The starting design is a nanobody modelled against a bacterial tRNA-specific adenosine deaminase, which it meets with all three CDR loops and part of its framework. The structures and the direction of each change in binding come from computation, and no measurement has confirmed them. Residues are numbered sequentially along each chain, without an antibody numbering scheme.

Target: MNPRAAGGLGSNPGTPGARDAGPGPTDDARMEERPDADEHWMREALAEARRAASFGEVPIGAVVVHQGRVVARAHNWRETWRDPTAHAELIALQEASRRLGGWRLAECHLYVTLEPCPMCAGAAMLARVARIVFGAADPKGGALISRMNVLTPGLWNHQPIITGGILGEECGMILKEFFRSLRQARP

Starting nanobody: QVQLVESGGGLVQAGGSLRLSCAASGRTFKNYAMGWFRQAPGKEREFVAVVSKSGDNADYAHSVKGRFTISRDNAKNTVYLQMNSLKPEDTAVYYCAVIVASSSRGGASYWGQGTQVTVSS

Computed backbone of the complex, before any changes:
């Protein structure tokens, strides 16, 4: 793991595991005005999830959107890095902080294909994100609506707007297909 | 079972190149992403590179980006690591591994015995 550089004013290396935001779909202000804007951003997160599956990782993807642009995208890397905290959300939040030059992501929206676990829900709150938008619910580990709500209103000094179910069927299906294929292809 | 055999290591001067190969036995090789890891003396094994099962996607540790290229040939059940612009800090035993998510036992990796790469100054 490459720690954040100490002391220097020079360019930092990118967050490990984060992908360059790069040229993506049109992500200007016109995208934010469309009725299906949340679905558009969730499809970007789904693309990251599919990339995870191609590496044999559980297909969970995330993007951070700021001012109508994707500023970070990432997917799950737990198996490859042997790191139980290498979640799509955490990696994307870390990269967004690096790209925007601060830890406060107050005008950012986090899109993730699966309901965040307690770690990632907490990380998003600590980063002050404006919205958390997730696809599929996670009955086993979800920390916003399923197993618990770690961000109960009034509990913290910041409350993201929480939206679930955006492309939820598709987000859930990619996970089901991955685990089905894993059972069939065991070495 | 899958069996992995690395080769192509050796002694090379700084700035030089080596190409590592990993031959896999087993009919399911093409169903898995493959990775390279390395372990320097006295250090923990660290991630180097990973290639998707189709070969279309790859990713790299920050310390090797731009110098190393991972690839695979599924017809030959082989994965490669092209290492250019080698530095003494690249000295390590290099291991090939299968990347497998497991719902019952956490992540398991199948690796070979390793091949030594030594980069002299």
């Amino acid at each position: 793991m490459n720690p954040r550089a100490a002391g220097g004013l020079g360019s930092n290396p990118g967050t490990p595991g984060a992908r360059d935001a790069g040229p993506g779909p049109t992500d200007d202000a016109r995208m934010e005005e469309r009725p299906d804007a949340d679905e558009h951003w969730m499809r970007e997160a789904l693309a990251e999830a599919r990339r995870a599956a191609s590496f044999g990782e559980v297909p969970i993807g995330a993007v951070v959107v700021h001012q109508g642009r994707v500023v970070a995208r990432a997917h799950n890397w737990r198996e490859t890095w042997r790191d139980p905290t290498a979640h799509a959300e955490l990696i994307a939040l870390q990269e967004a902080s690096r790209r925007l030059g601060g830890w406060r992501l107050a005008e950012c929206h986090l899109y993730v294909t699966l309901e965040p676990c307690p770690m990632c829900a907490g990380a998003a709150m600590l980063a002050r994100v404006a919205r958390i938008v997730f696809g599929a619910a996670d009955p086993k580990g979800g920390a916003l609506i399923s197993r618990m709500n770690v961000l109960t209103p009034g509990l913290w000094n910041h409350q993201p707007i929480i939206t679930g179910g955006i492309l939820g069927e598709e987000c859930g299906m990619i996970l089901k297909e991955f685990f089905r294929s894993l059972r069939q292809a065991r070495p | 079972q899958v069996q992995l055999v690395e080769s192509g290591g050796g002694l090379v001067q700084a700035g030089g190149s080596l190409r590592l190969s990993c031959a896999a036995s087993g009919r399911t090789f093409k169903n898995y992403a493959m990775g390279w890891f390395r372990q320097a003396p006295g250090k923990e094994r660290e991630f180097v590179a990973v290639v998707s099962k189709s070969g279309d996607n790859a990713d790299y540790a920050h310390s090797v980006k731009g110098r190393f290229t991972i690839s695979r040939d599924n017809a030959k059940n082989t994965v490669y690591l092209q290492m250019n612009s080698l530095k003494p800090e690249d000295t390590a035993v290099y291991y090939c591994a299968v990347i497998v998510a497991s719902s019952s036992r956490g992540g398991a990796s199948y690796w070979g015995q390793g091949t030594q790469v030594t980069v002299s100054s």

The nanobody's A33, V50, S52 and N57 gather around F55 on a target helix, while its framework residue F47 lies against the target's T80 and W81. In CDR3, A101 reaches the target's E79 and F178, and the nanobody's Y32 and Y110 meet the target's terminal P187. Each mutant is built on the running best, initially this design, and compared with it. All substitutions are in the nanobody.

The first mutant carries K53I and N57L in CDR2. K53 makes a backbone-to-backbone hydrogen bond with the target's S54, while N57 hydrogen-bonds to the target's R51 and S54 and rests against R51 and F55. The mutant is predicted to bind better and becomes the running best. I53 keeps the backbone bond and adds packing against S54, and L57 gives up the hydrogen bonds but stays on F55. Elsewhere, the nanobody's F37 gains contact with the target's R82, and A101 loses contact with the target's E79. Nonpolar side chains plausibly suit the surroundings of the F55 ring, though neither substitution is tested alone.

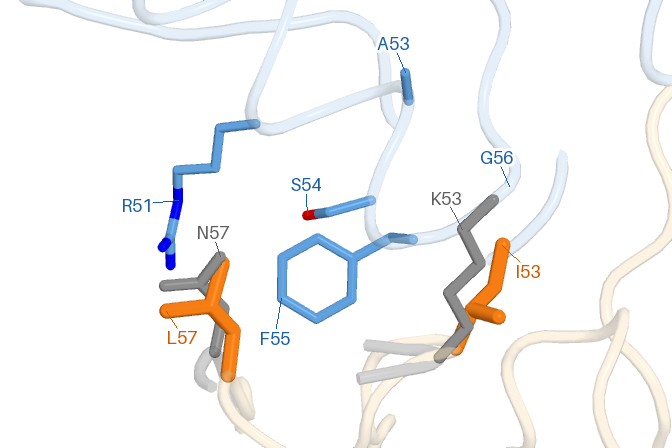
K53I and N57L near the target's R51, S54 and F55, with old side chains gray, new ones orange and target residues blue. Only one of the repeated predictions is pictured each time, with dashes for its possible hydrogen bonds; only those that persist from model to model count as bonds in the text.

Next come I99E and A101M in CDR3. I99 only grazes the target's F55, E57, E79 and T80, and A101 sits against its F178. The modelled interaction gets much weaker. M101 reaches the target's V58, E79, F178 and L182, and E99 forms a salt bridge with its R82 but also lies close to E79. Repulsion between the two glutamates may outweigh the new contacts.

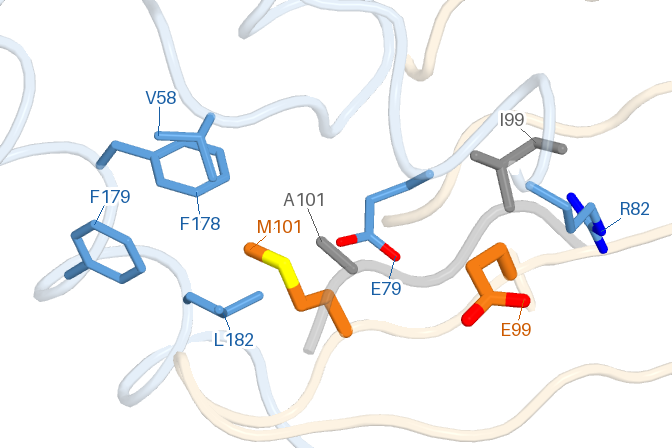
I99E and A101M by the target's E79, R82, F178 and L182, with the old binder overlaid on the new pose.

Another mutant combines T28S, A58L and I99Y, one in each CDR. The old contacts are all light: T28 with the target's A185, A58 with its R51 and F55, and I99 with the patch around E79. It ranks far lower. Its placement on the target is too uncertain to read contacts from, so crowding by the larger side chains is only a guess.

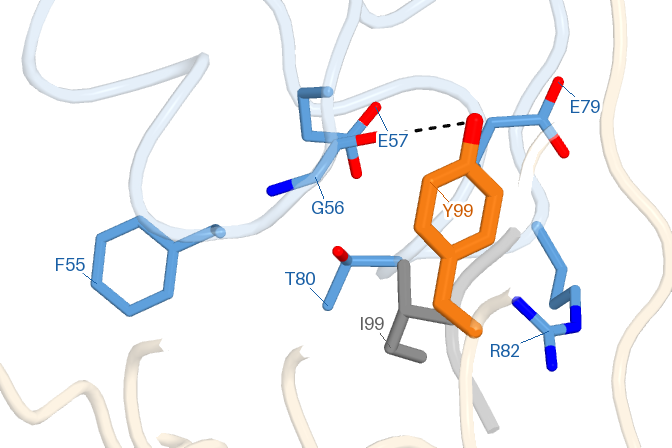
I99Y beside the target's F55, E57, E79 and T80.

I99V and A101I shrink the residue skimming the target's E79 and enlarge the one against its F178. Together they are predicted to weaken binding. V99 now touches E79, I101 contacts E79, F178 and L182, and the nanobody's S102 gains a backbone hydrogen bond to E79, but F37 loses the target's R82. Extra CDR3 contact may come at the expense of the fit elsewhere.

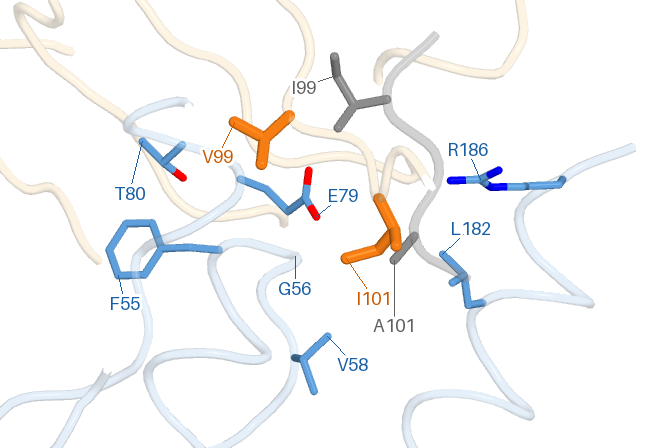
I99V and A101I among the target's F55, E79, T80 and L182.

L57S and I99L change the leucine on the target's F55 and the isoleucine near its E79 and T80. This mutant is predicted to bind much worse. S57 still touches F55 and L99 meets T80, while the nanobody's N31 loses contact with the target's A185. Serine offers an aromatic ring less nonpolar surface than leucine does, a possible cost, although the altered shape at 99 could matter as well.

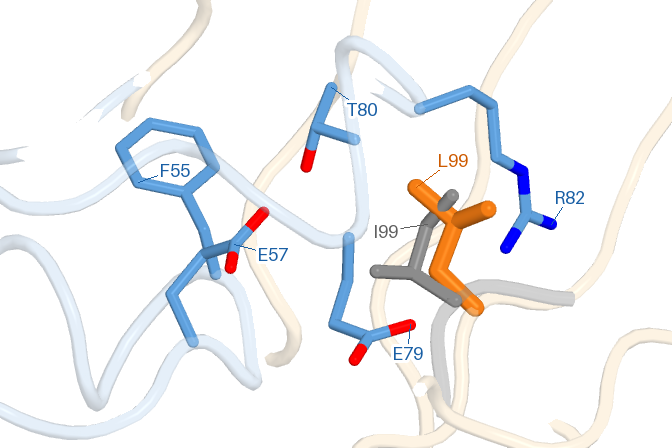
I99L near the target's F55, E79 and T80.

A33P, A101T and R105Y are tried together. A33 lies against the target's F55, A101 against its F178, and R105 has no lasting contact. The result ranks far below the running best. P33 stays on F55, Y105 finds no partner, and T101 hydrogen-bonds to the backbone of the target's G56 while touching E79, F178 and L182. However, the nanobody's N31, F37 and I53 lose their packing against A185, R82 and S54 respectively. Such scattered losses suggest that the whole binder sits less snugly.

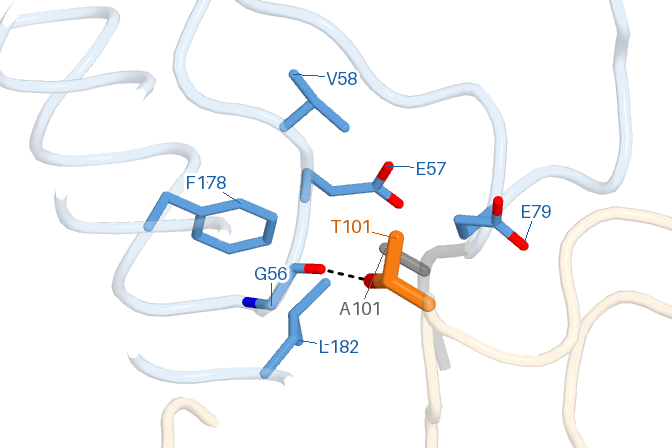
A101T with the target's G56, E79, F178 and L182.

The next mutant has A33I, V100N and S109Q. A33 contacts the target's F55, V100 brushes its E79, and S109 makes no consistent contact. Predicted binding is much weaker, and the model cannot settle on how the two proteins meet. There may be little room beyond alanine beside F55, which would also fit the proline mutant, but the cause is not isolated.

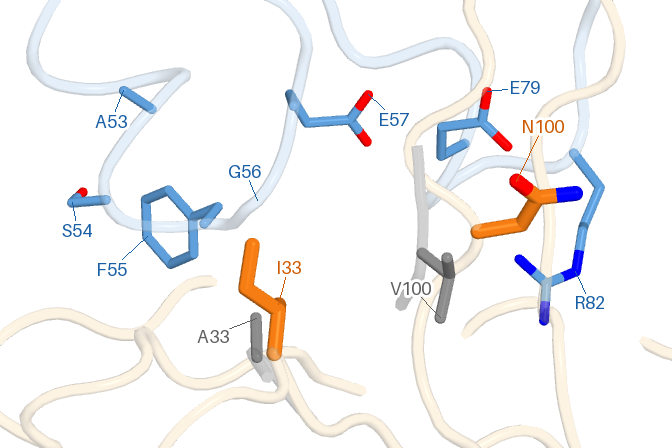
A33I and V100N by the target's S54, F55 and E79, with the mutant overlaid on the earlier pose.

S52T and S109T each add a methyl group, the first to a serine against the target's S54 and F55, the second to one with no regular partner. The mutant ranks lower. T52 touches the same residues and T109 remains unengaged, so the contacts do not explain the drop.

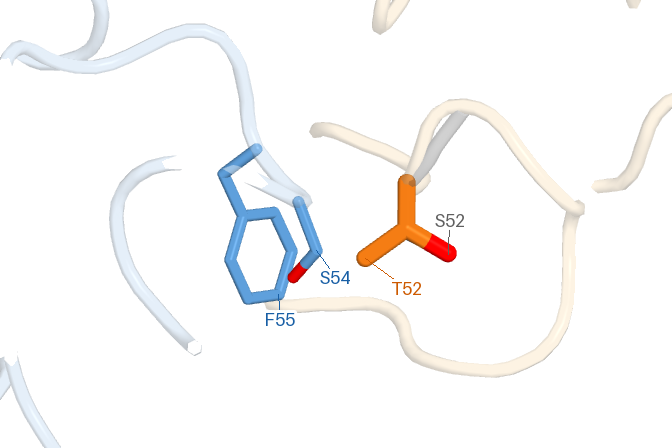
S52T beside the target's S54 and F55, with the old binder overlaid on the new pose.

A101L, G107V and S109Y all add bulk to CDR3. A101 touches the target's F178, G107 donates or accepts a backbone hydrogen bond with its E79, and S109 is unengaged. The modelled interaction gets far weaker, with no reliable binding geometry. Glycine allows backbone shapes that valine resists, so the loop may be distorted, or it may simply be overcrowded.

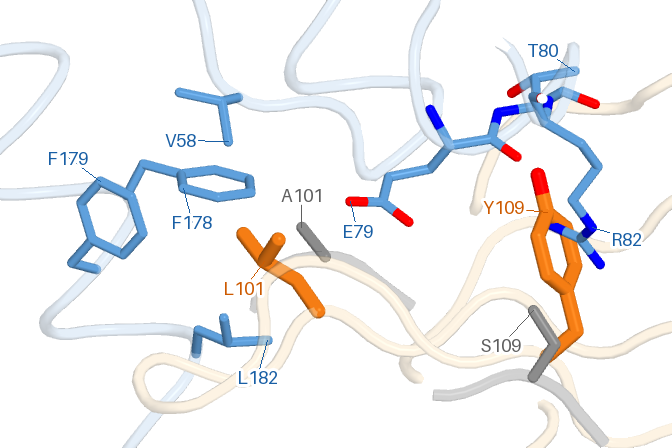
A101L and S109Y near the target's E79, R82 and F178, with the mutant overlaid on the earlier pose.

F29L changes a CDR1 residue that has no sustained contact with the target, and D59E lengthens a CDR2 residue resting on the target's W77. The pair is predicted to strengthen binding, and both substitutions enter the running best. E59 keeps W77, reaches the target's F55 and forms a salt bridge with its R51. L29 stays out of contact, and N31 loses the target's A185. Glutamate's extra methylene probably helps the charge reach the arginine, though an indirect effect of L29 cannot be excluded.

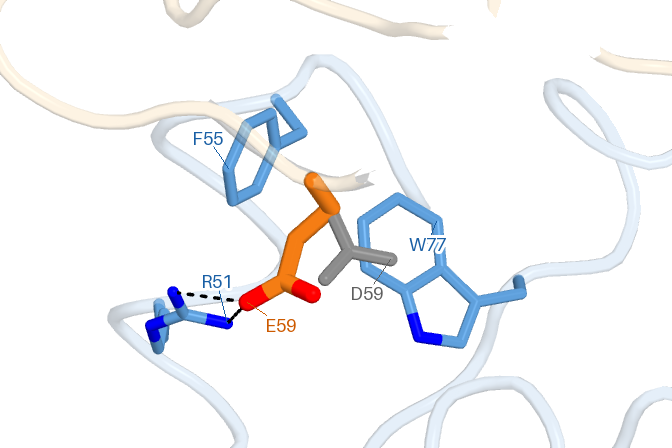
D59E with the target's R51, F55 and W77, with the old binder overlaid on the new pose.

S52N, A58T and A108H follow. S52 lies against the target's S54 and F55, A58 skims its R51 and F55, and A108 has no stable contact. This mutant ranks higher, and all three substitutions are carried forward. N52 keeps serine's contacts and adds a hydrogen bond to S54, whereas T58 only grazes F55 and H108 finds no partner. The new bond is the most visible explanation, since asparagine places its polar group farther out than serine or threonine, but the credit belongs to the set.

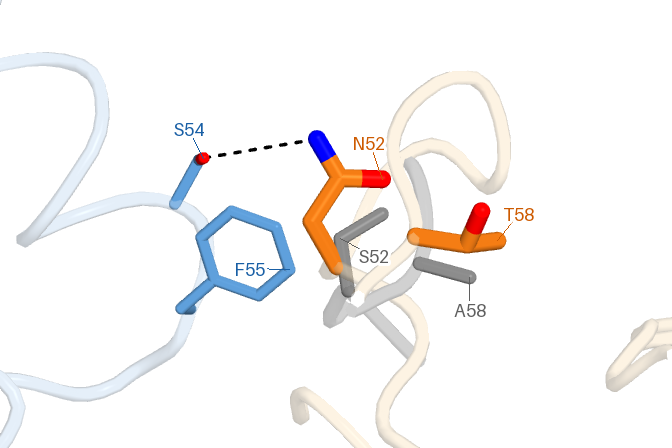
S52N and A58T next to the target's S54 and F55.

The following mutant has V51T, S102T and Y110F. The nanobody's V51 and S102 lightly touch the target's F55 and L182 respectively, while Y110 rests on P187 and hydrogen-bonds to its backbone. It is predicted to bind worse. F110 keeps the ring contact but loses the bond, and T51 and T102 merely brush F55 and E79. The missing tyrosine hydroxyl is a plausible cause.

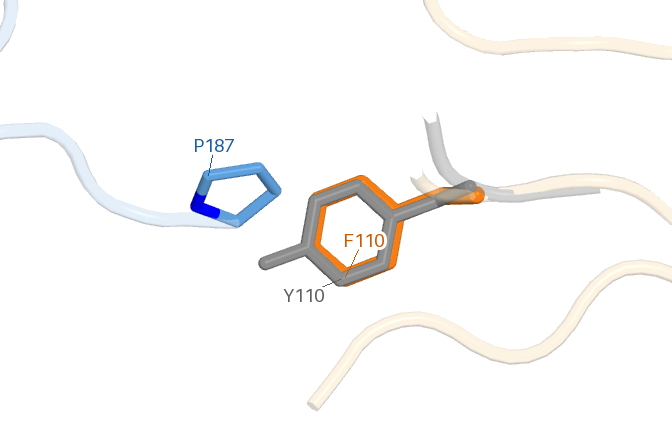
Y110F against the target's P187.

I99T and S102R put a polar residue where isoleucine skims the target's F55, G56, E79 and T80, and a charged one where serine skims its L182. The pair is predicted to weaken binding greatly. T99 contacts E79, and R102 grazes the target's F179, L182 and R186. The nanobody's S104 and R105 gain backbone hydrogen bonds to the target's R78, and S109 bonds to R82, but Y110 loses its hold on P187 altogether. CDR3 appears to rearrange, and the new bonds seem a poor exchange.

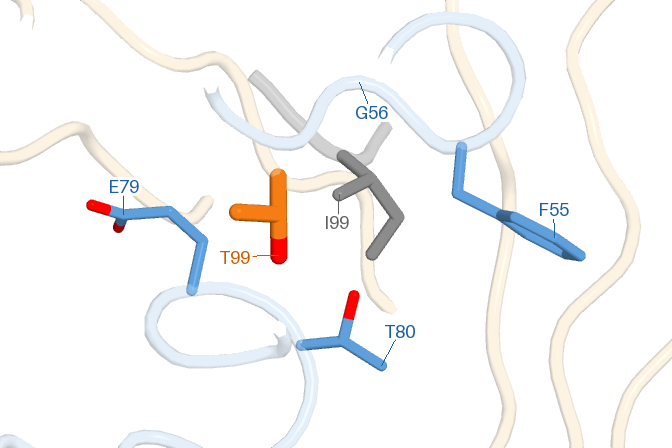
I99T among the target's F55, G56, E79 and T80.

I99R and V100Q replace the isoleucine near the target's E79 and a valine that now rests on its P187. The mutant ranks much lower. R99 touches E79 and hydrogen-bonds to its backbone, and Q100 contacts the target's L182 instead of P187. The nanobody's Y32 loses A185, and F37 loses R82. Even a positive charge beside E79 does not rescue this pair, which suggests that shape at 99 may matter more than charge.

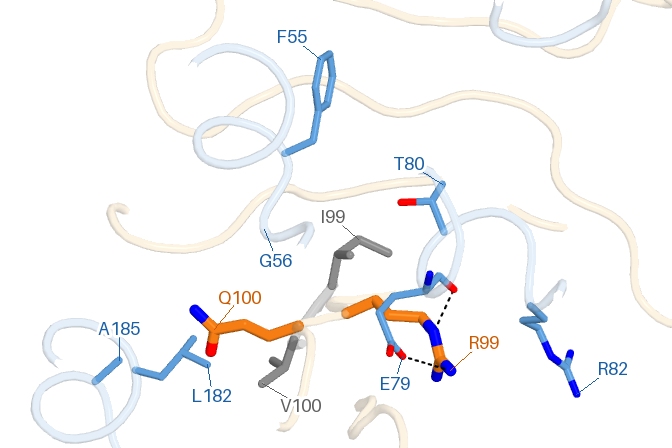
I99R and V100Q near the target's E79, T80 and L182.

R27V and S102L alter a CDR1 arginine, which hydrogen-bonds to the backbone of the target's R186 and touches P187, and the serine near its L182. The modelled interaction gets weaker. V27 still touches P187 but loses the bond, and L102 makes no lasting contact. Y32 also loses its packing against A185, and Y110 its bond to P187, so a looser grip on the target's tail is the likely cost.

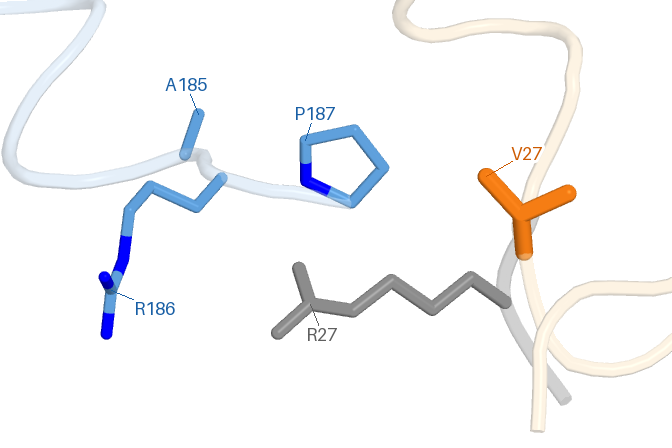
R27V beside the target's A185, R186 and P187.

The best design overall carries F29L, S52N, K53I, N57L, A58T, D59E and A108H. It ranks far above the start, and its interface is predicted with confidence. In this model E59 rests on the target's W77 without the salt bridge to R51, so that bridge should not be counted on.

Final nanobody: QVQLVESGGGLVQAGGSLRLSCAASGRTLKNYAMGWFRQAPGKEREFVAVVNISGDLTEYAHSVKGRFTISRDNAKNTVYLQMNSLKPEDTAVYYCAVIVASSSRGGHSYWGQGTQVTVSS

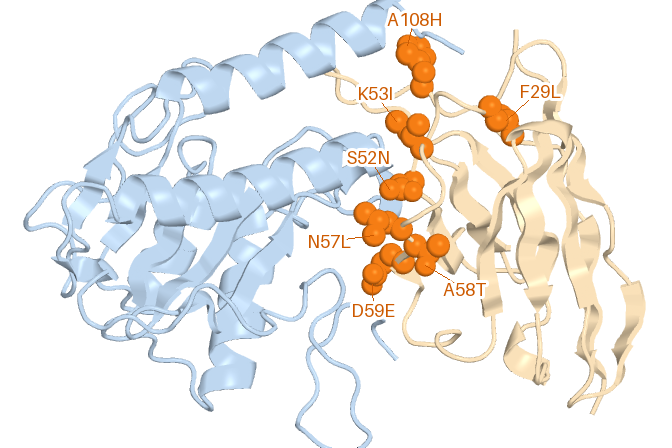
The whole final complex, with the target pale blue, the nanobody pale orange and side chains that differ from the start as orange spheres.

The predictions favor a binder that surrounds the target's S54 and F55, using alanine at 33, nonpolar side chains at 50, 53 and 57, and a hydrogen-bonding asparagine at 52, with glutamate at 59 beside the target's W77. The framework aromatics F37 and F47 cover the target's T80, W81 and R82. The target's tail, A185 to P187, is best met by R27, Y32 and Y110, which combine packing with hydrogen bonds to its backbone, and by the nonpolar V100.

Near the target's E79 and F178, the predictions favor keeping the nanobody's I99, A101, S102 and G107. Every mutant that changes one of them, or A33, ranks lower, though always in company with other substitutions. They argue against added bulk or charge in this part of CDR3, and against gaining local contacts at the price of those on the target's tail and R82.